The target was the UPF0434 protein MCOL_V222778 from Mycobacteriales.

Target sequence: MIDDALLSILVCPDDRGPLVLVGSEWLYNPRLRRAYRIEDGIPVLLIDEARDVGEEEHARIMAEGRPADPR

Starting nanobody (VHH), numbered sequentially along the chain: DVQLVESGGGLVHPGGSLRLSCAASGRTDSIHLMGWFRQAPGKDREFVAAILWSIDRTYYADSVQGRFTISRDNDKNSVYLQMNSLKPEDTAVYYCAASDVNLLSTDESYYDYWGRGTQVTVSS

A model of the two together, with the target as the first chain:
Amino acid sequence: MIDDALLSILVCPDDRGPLVLVGSEWLYNPRLRRAYRIEDGIPVLLIDEARDVGEEEHARIMAEGRPADPR
Amino acid sequence: DVQLVESGGGLVHPGGSLRLSCAASGRTDSIHLMGWFRQAPGKDREFVAAILWSIDRTYYADSVQGRFTISRDNDKNSVYLQMNSLKPEDTAVYYCAASDVNLLSTDESYYDYWGRGTQVTVSS
């Protein structure tokens, strides 16, 4: 649903760094362990709606997920 | 391209109400996100409210939640900001902004189109 052009311009609303696409549902910041939801193909980049990701889930994401093409 | 024109600003006493309007013209069929920002003297411009066009999803800054309502006119390319229970700290120039990127964000860098602003002054 999210195309590569859109994904390439998205940054974390907190640290402004790149985000990793996780499945079709989340944009993940591995530095802060924050995930932002994708609702009906629409990124919701709101700090107060971010989900905190624990160390075990982080490890799974980093082992299986692949980063979006940053920039 | 897209032109945004704000209106409805003015002087009001604390506790009063104002309704801001933003009319969009030009290539508006590509607009996905519209919102309001404001800038008080000597301060950085800050997010106030936003609305997604396609799914009618809204979001508000904490400082205005419950007092301000953003809305849109389905038949016109217009966005409104109803401001109730106004306080002196709401005094600012209010800017309408729009984005052709389909996302919800408070970050002004995603908004490509901006109006010239309308002054709101809340004075006791």

All structures and binding outcomes below were computed, and none was measured.

## Step 1: position 106

Glutamate in place of Thr106, in the binder's CDR3, ranked worse than the starting design, which remained the reference. Both side chains only grazed target Leu46, so the contacts did not explain the drop.

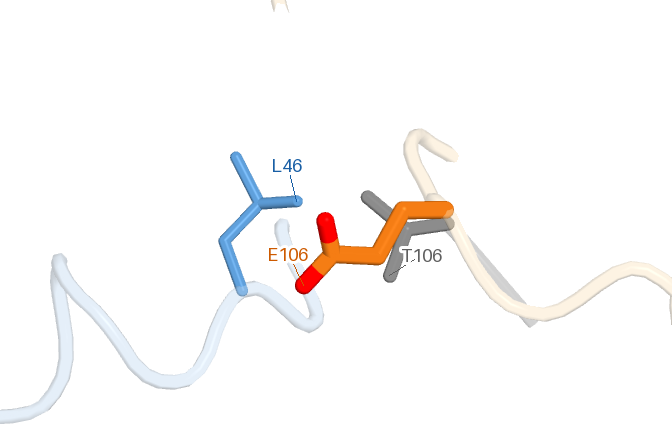
Glutamate in place of binder Thr106 near target Leu46, with the old side chain gray, the new one orange and target residues blue. Only one of the repeated predictions is pictured each time, with dashes for its possible hydrogen bonds; the description keeps to bonds found in a majority of the models.

## Step 2: positions 103, 104 and 110

Three CDR3 edits, isoleucine in place of Leu103 and phenylalanine in place of both Leu104 and Tyr110, ranked far worse. No reliable binding pose emerged. In the reference, Leu103 lay against target Pro43, while Leu104 formed backbone-to-backbone hydrogen bonds with target Pro43 and Leu45 and packed against Val44 and Leu46. Binder Tyr110 rested on target Leu45 and hydrogen-bonded to the Val11 backbone. Any of the edits could have upset this arrangement.

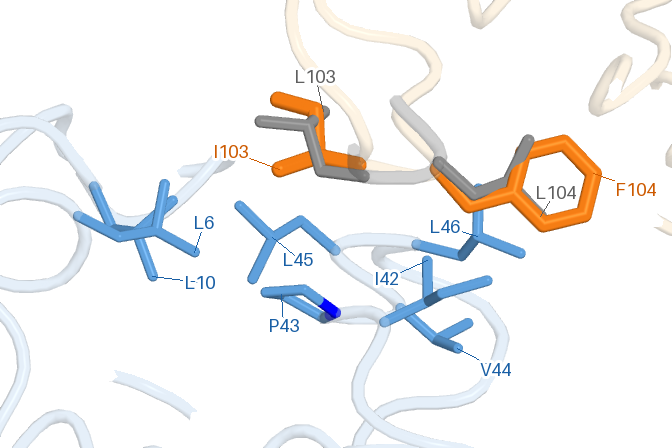
Isoleucine in place of binder Leu103 and phenylalanine in place of Leu104, with target Ile42 through Leu46.

## Step 3: position 57

With histidine in place of Arg57 in CDR2, the design ranked far worse. Arginine had formed salt bridges with target Glu39 and Glu49, whereas histidine merely brushed Glu39. Shorter and mostly uncharged, it probably could not serve this acidic pair.

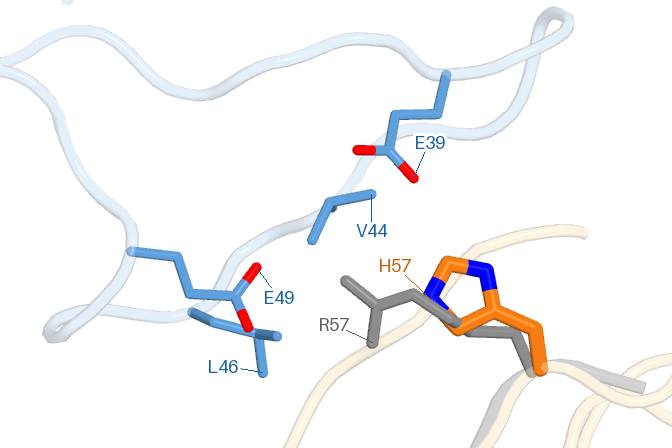
Histidine in place of binder Arg57, with target Glu39 and Glu49.

## Step 4: positions 54 and 103

Alanine in place of Ser54 in CDR2, with proline in place of Leu103, ranked far worse and left the pose uncertain. Serine had hardly touched target Ile42, while leucine had packed against Pro43. Proline may have distorted the backbone next to binder Leu104 and its hydrogen bonds, though its effect was not isolated.

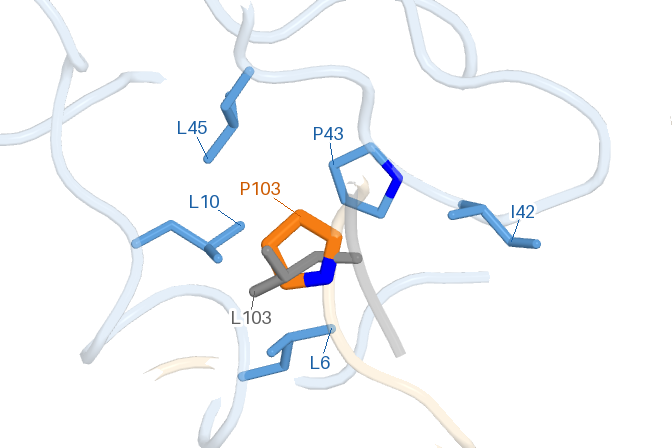
Proline in place of binder Leu103, with target Ile42, Pro43 and Leu45.

## Step 5: positions 103, 105 and 110

Methionine in place of Leu103, valine in place of Ser105 and isoleucine in place of Tyr110 together ranked far worse. The complex could not be modelled with confidence. Ser105 had only skimmed target Leu45 and Leu46, so the likelier causes were altered packing at target Pro43 or removal of the tyrosine that reached target Val11.

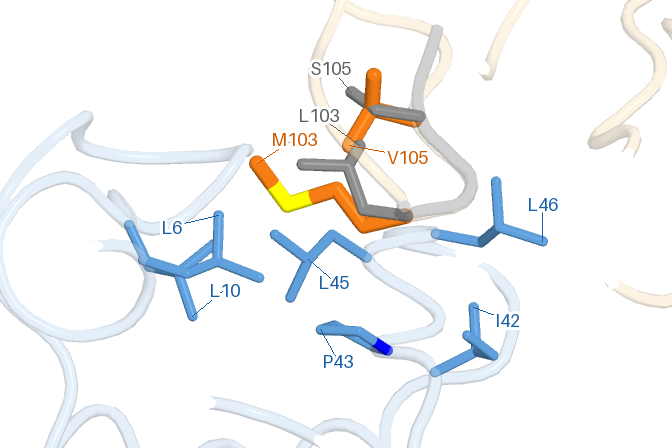
Methionine in place of binder Leu103 and valine in place of Ser105, with target Pro43, Leu45 and Leu46.

## Step 6: positions 59 and 107

Phenylalanine in place of Tyr59 in CDR2 and glutamate in place of Asp107 in CDR3 ranked worse. Glutamate preserved the salt bridge to target Arg16. Phenylalanine still lay against target Leu46 but lost tyrosine's packing and hydrogen bond with Asp48, making the missing hydroxyl a plausible cause.

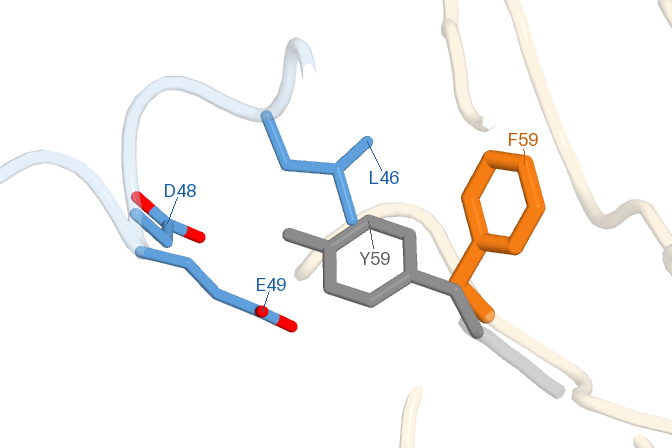
Phenylalanine in place of binder Tyr59, with target Leu46 and Asp48.

## Step 7: position 59

Asparagine in place of Tyr59 also ranked worse. It too kept target Leu46 and lost Asp48. Polarity alone seemed insufficient, since reaching that carboxylate probably required a donor at the end of a long side chain.

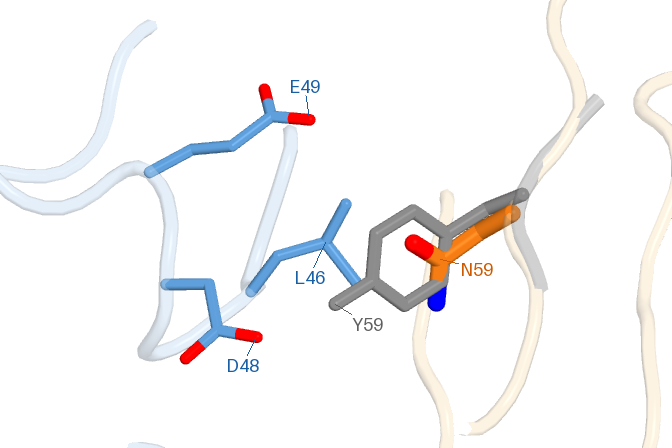
Asparagine in place of binder Tyr59, with target Leu46 and Asp48.

## Step 8: position 103

Tyrosine in place of Leu103 ranked far worse, and no dependable pose was found. This single edit suggested that the hydrophobic spot at target Pro43, which accommodated leucine, could not take a bulky ring with a polar tip.

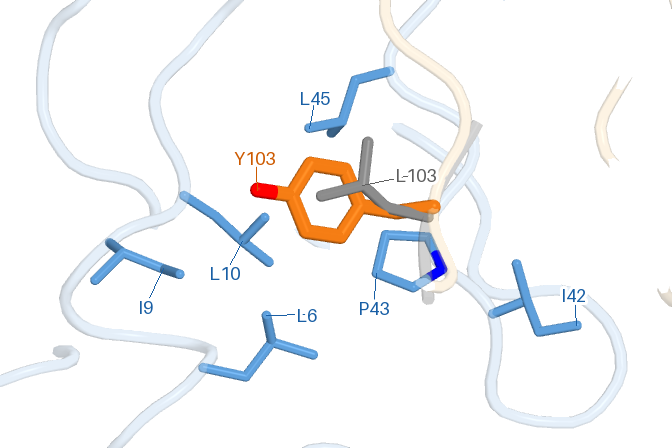
Tyrosine in place of binder Leu103, with target Leu10, Pro43 and Leu45.

## Step 9: positions 107 and 110

Pairing asparagine in place of Asp107 with glutamate in place of Tyr110 gave a design that ranked far worse. Its placement on the target was unresolved. The edits removed the charge that paired with target Arg16 and the ring that covered target Leu45, and either loss could have mattered.

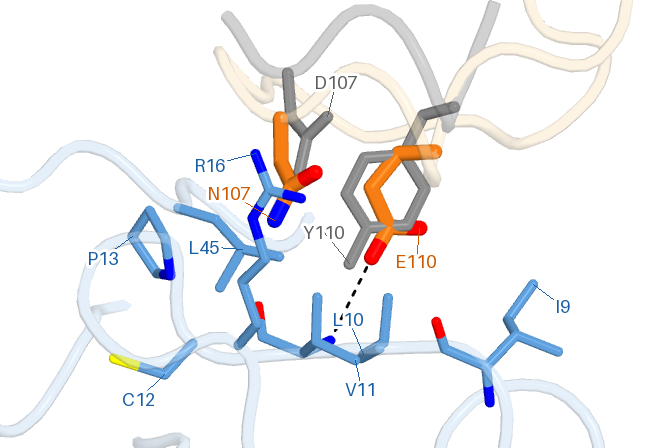
Asparagine in place of binder Asp107 and glutamate in place of Tyr110, with target Val11, Arg16 and Leu45.

## Step 10: positions 102 and 103

Arginine in place of Asn102 and valine in place of Leu103, both in CDR3, ranked better, and this design became the reference. Arginine packed against target Ile42, as asparagine had. Valine kept target Pro43 and added Leu45. Elsewhere, binder Tyr110 gained target Leu10, while binder Ile55 lost target Ile42. The compact valine may have seated the loop more closely, but the two edits shared the credit.

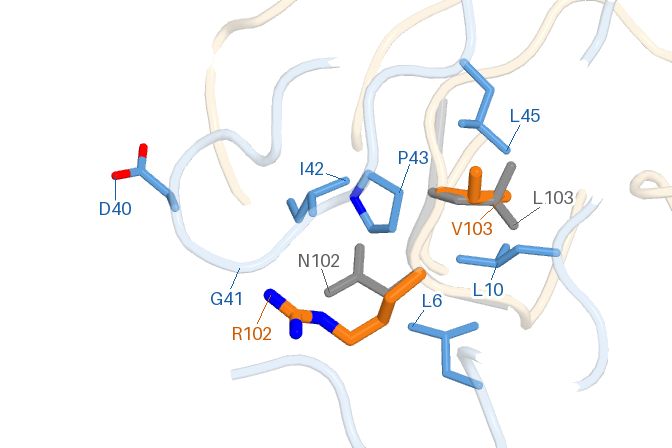
Arginine in place of binder Asn102 and valine in place of Leu103, with target Ile42, Pro43 and Leu45.

## Step 11: positions 101 and 107

In CDR3, phenylalanine in place of Val101 with tyrosine in place of Asp107 ranked far worse. Phenylalanine added target Leu6 to valine's contact with Ile9 in the same helix. Tyrosine packed against target Pro13 and hydrogen-bonded to its backbone, but the Arg16 salt bridge vanished. Binder Tyr110 also left target Leu45. The new contacts apparently did not make up for these losses.

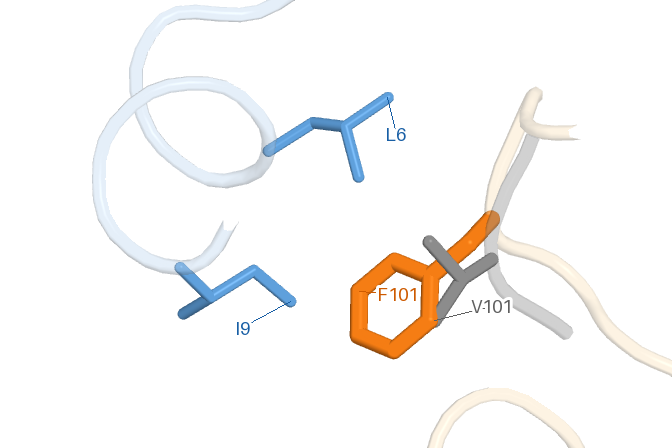
Phenylalanine in place of binder Val101, with target Leu6 and Ile9.

## Step 12: positions 59 and 101

Phenylalanine in place of Tyr59, now with isoleucine in place of Val101, ranked worse. Isoleucine retained the contact with target Ile9, while phenylalanine again held Leu46 without Asp48. All the Tyr59 replacements thus pointed to the value of that hydrogen bond.

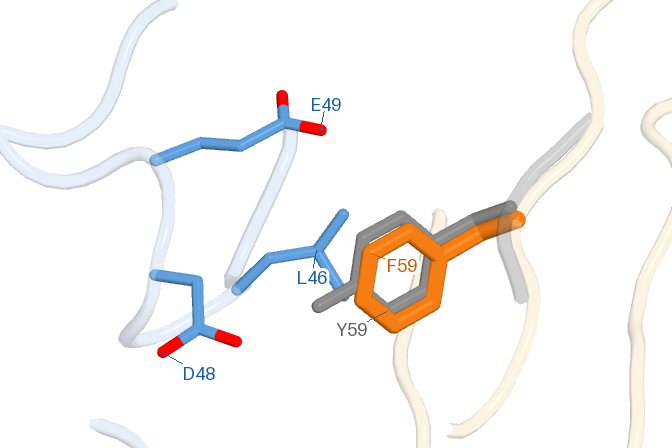
Phenylalanine in place of binder Tyr59, beside target Leu46 and Asp48.

## Step 13: position 102

The design with methionine in place of Arg102 ranked worse. Packing against target Ile42 persisted and binder Val103 even gained target Leu10, so the contacts offered no explanation. Arginine's charge may have suited the acidic surroundings, including target Asp40, although no salt bridge was seen.

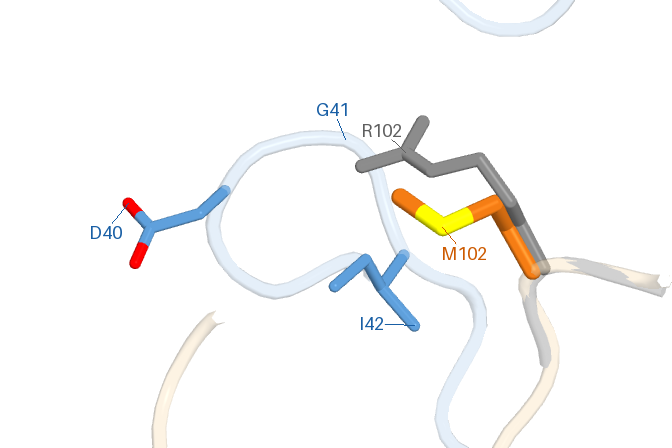
Methionine in place of binder Arg102, with target Asp40, Gly41 and Ile42.

## Step 14: positions 103 and 104

Phenylalanine in place of Val103 plus tyrosine in place of Leu104 ranked far worse, with no trustworthy pose. The original pair had fitted along target Pro43 through Leu46. Two rings may have crowded this stretch and kept the backbones too far apart to hydrogen-bond.

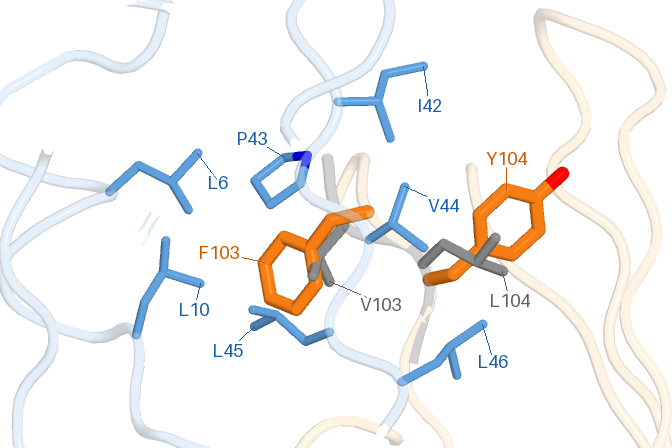
Phenylalanine in place of binder Val103 and tyrosine in place of Leu104, with target Pro43 through Leu46.

## Step 15: positions 105, 109 and 110

Lysine in place of both Ser105 and Ser109, with proline in place of Tyr110, ranked far worse. The prediction settled on no clear pose. Ser105 had lightly touched target Leu45 and Leu46, and Ser109 target Arg16, which a lysine might repel. Proline also removed the ring that had packed against target Leu10 and Leu45 and hydrogen-bonded to Val11. These effects could not be separated.

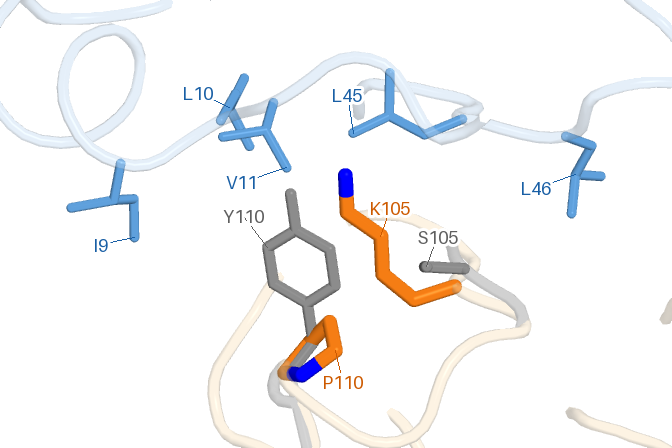
Lysine in place of binder Ser105 and proline in place of Tyr110, overlaid on the reference pose with target Leu10, Val11 and Leu45.

## Step 16: position 52

Valine in place of Leu52 in CDR2 ranked better and was carried forward. Valine kept the contact with target Ile42, and binder Ile55 regained it. Binder Val103 picked up target Leu10, although binder Tyr110 lost target Leu45. The smaller side chain may have let the loops close more snugly around target Ile42.

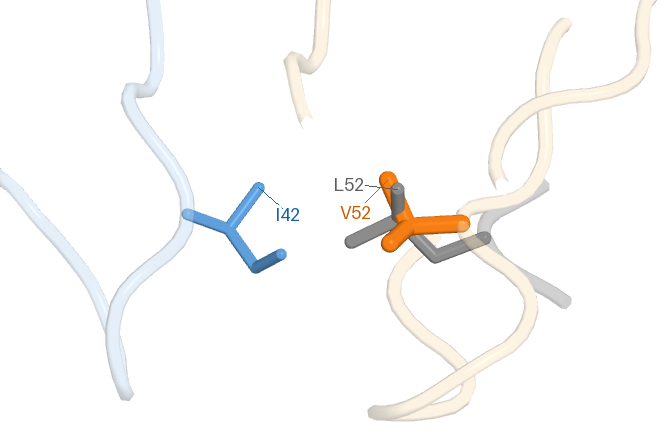
Valine in place of binder Leu52, with target Ile42.

## Step 17: positions 53, 56 and 106

Leucine in place of Trp53, glycine in place of Asp56 and glutamate in place of Thr106 ranked better, and all three entered the reference. The two CDR2 positions had no lasting target contact before or after, and position 106 still only grazed target Leu46, so the contacts left the gain unexplained. Glu106 alone had ranked worse in the starting design. The benefit may therefore have come from CDR2, perhaps through loop shape or removal of a negative charge next to binder Arg57.

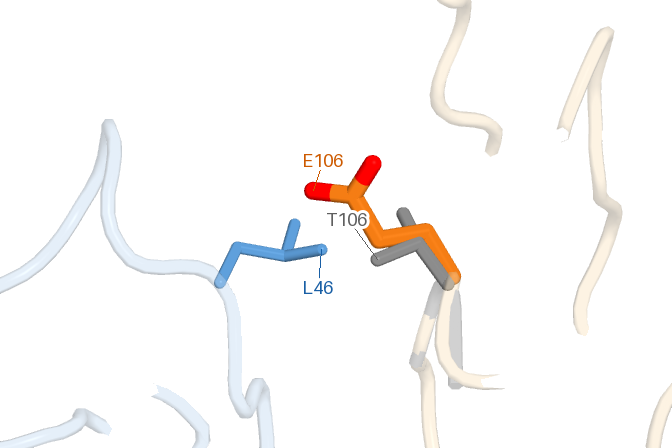
Glutamate in place of binder Thr106, beside target Leu46.

## Step 18: positions 52 and 102

Restoring leucine in place of Val52 and asparagine in place of Arg102 ranked far worse. Both still touched target Ile42, but binder Val103 lost target Leu10. The result agreed with the earlier preferences for Val52 and Arg102, and suggested that touching Ile42 was not enough in itself.

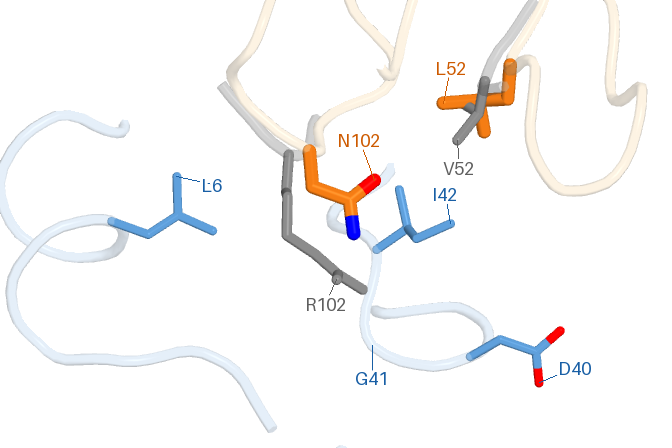
Leucine in place of binder Val52 and asparagine in place of Arg102, with target Asp40 and Ile42.

## Step 19: positions 52, 101 and 109

Methionine in place of Val52, asparagine in place of Val101 and tyrosine in place of Ser109 ranked worse. Methionine kept target Ile42, while asparagine traded Ile9 for Leu6. Where serine had skimmed target Arg16, tyrosine packed against Val11 and hydrogen-bonded to the Ile9 backbone. Binder Arg102 gained a hydrogen bond to the target Asp40 backbone, and binder Tyr110 recovered target Leu45, but binder Val103 lost target Leu10. That loss, or a polar residue against the hydrophobic helix, may have outweighed the additions.

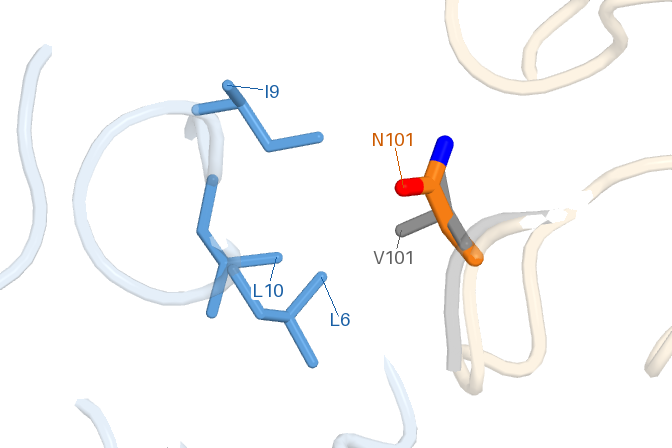
Asparagine in place of binder Val101, with target Leu6, Ile9 and Leu10.

## The design and the target's preferences

The best design came from step 17 and carried Val52, Leu53, Gly56, Arg102, Val103 and Glu106. It ranked far better than the start, with a confidently predicted interface.

Final sequence: DVQLVESGGGLVHPGGSLRLSCAASGRTDSIHLMGWFRQAPGKDREFVAAIVLSIGRTYYADSVQGRFTISRDNDKNSVYLQMNSLKPEDTAVYYCAASDVRVLSEDESYYDYWGRGTQVTVSS

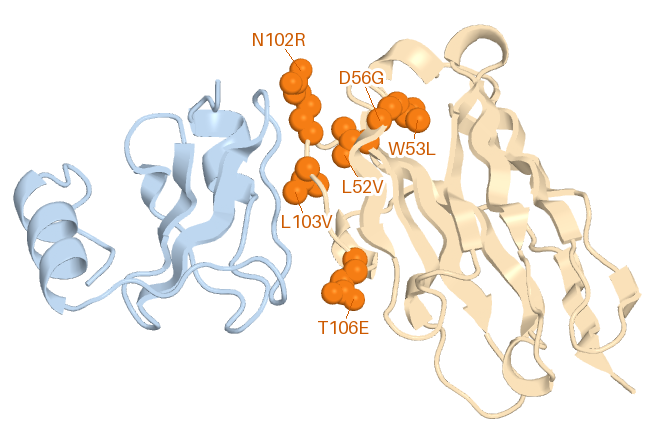
The whole final complex, with the target pale blue, the binder pale orange and side chains that differ from the start as orange spheres.

The predictions favored compact aliphatic side chains in CDR3 against the target's hydrophobic surface. Binder Val101 met target Ile9, and binder Val103 met target Leu10, Pro43 and Leu45. Binder Leu104 paired its backbone with target Pro43 and Leu45 while packing against Val44 and Leu46. At target Ile42, the preferred partners were a small hydrophobic residue at binder position 52 and arginine at 102.

Around this core, they favored binder Arg57 between target Glu39 and Glu49, and an acidic residue at binder position 107 facing target Arg16. Two binder tyrosines combined packing with hydrogen bonding: Tyr59 at target Leu46 and Asp48, and Tyr110 at target Leu10 and the Val11 backbone. Binder framework residue Asp62 remained near the like-charged target Asp48, a possible repulsion that went untested.

The predictions disfavored aromatic bulk at binder position 103, giving up either set of salt bridges, and losing the Tyr59 hydroxyl. Every design that replaced binder Leu104 or Tyr110 also lacked a reliable pose, though always alongside other edits. Extra contacts did not raise the ranking when they came at the cost of these interactions.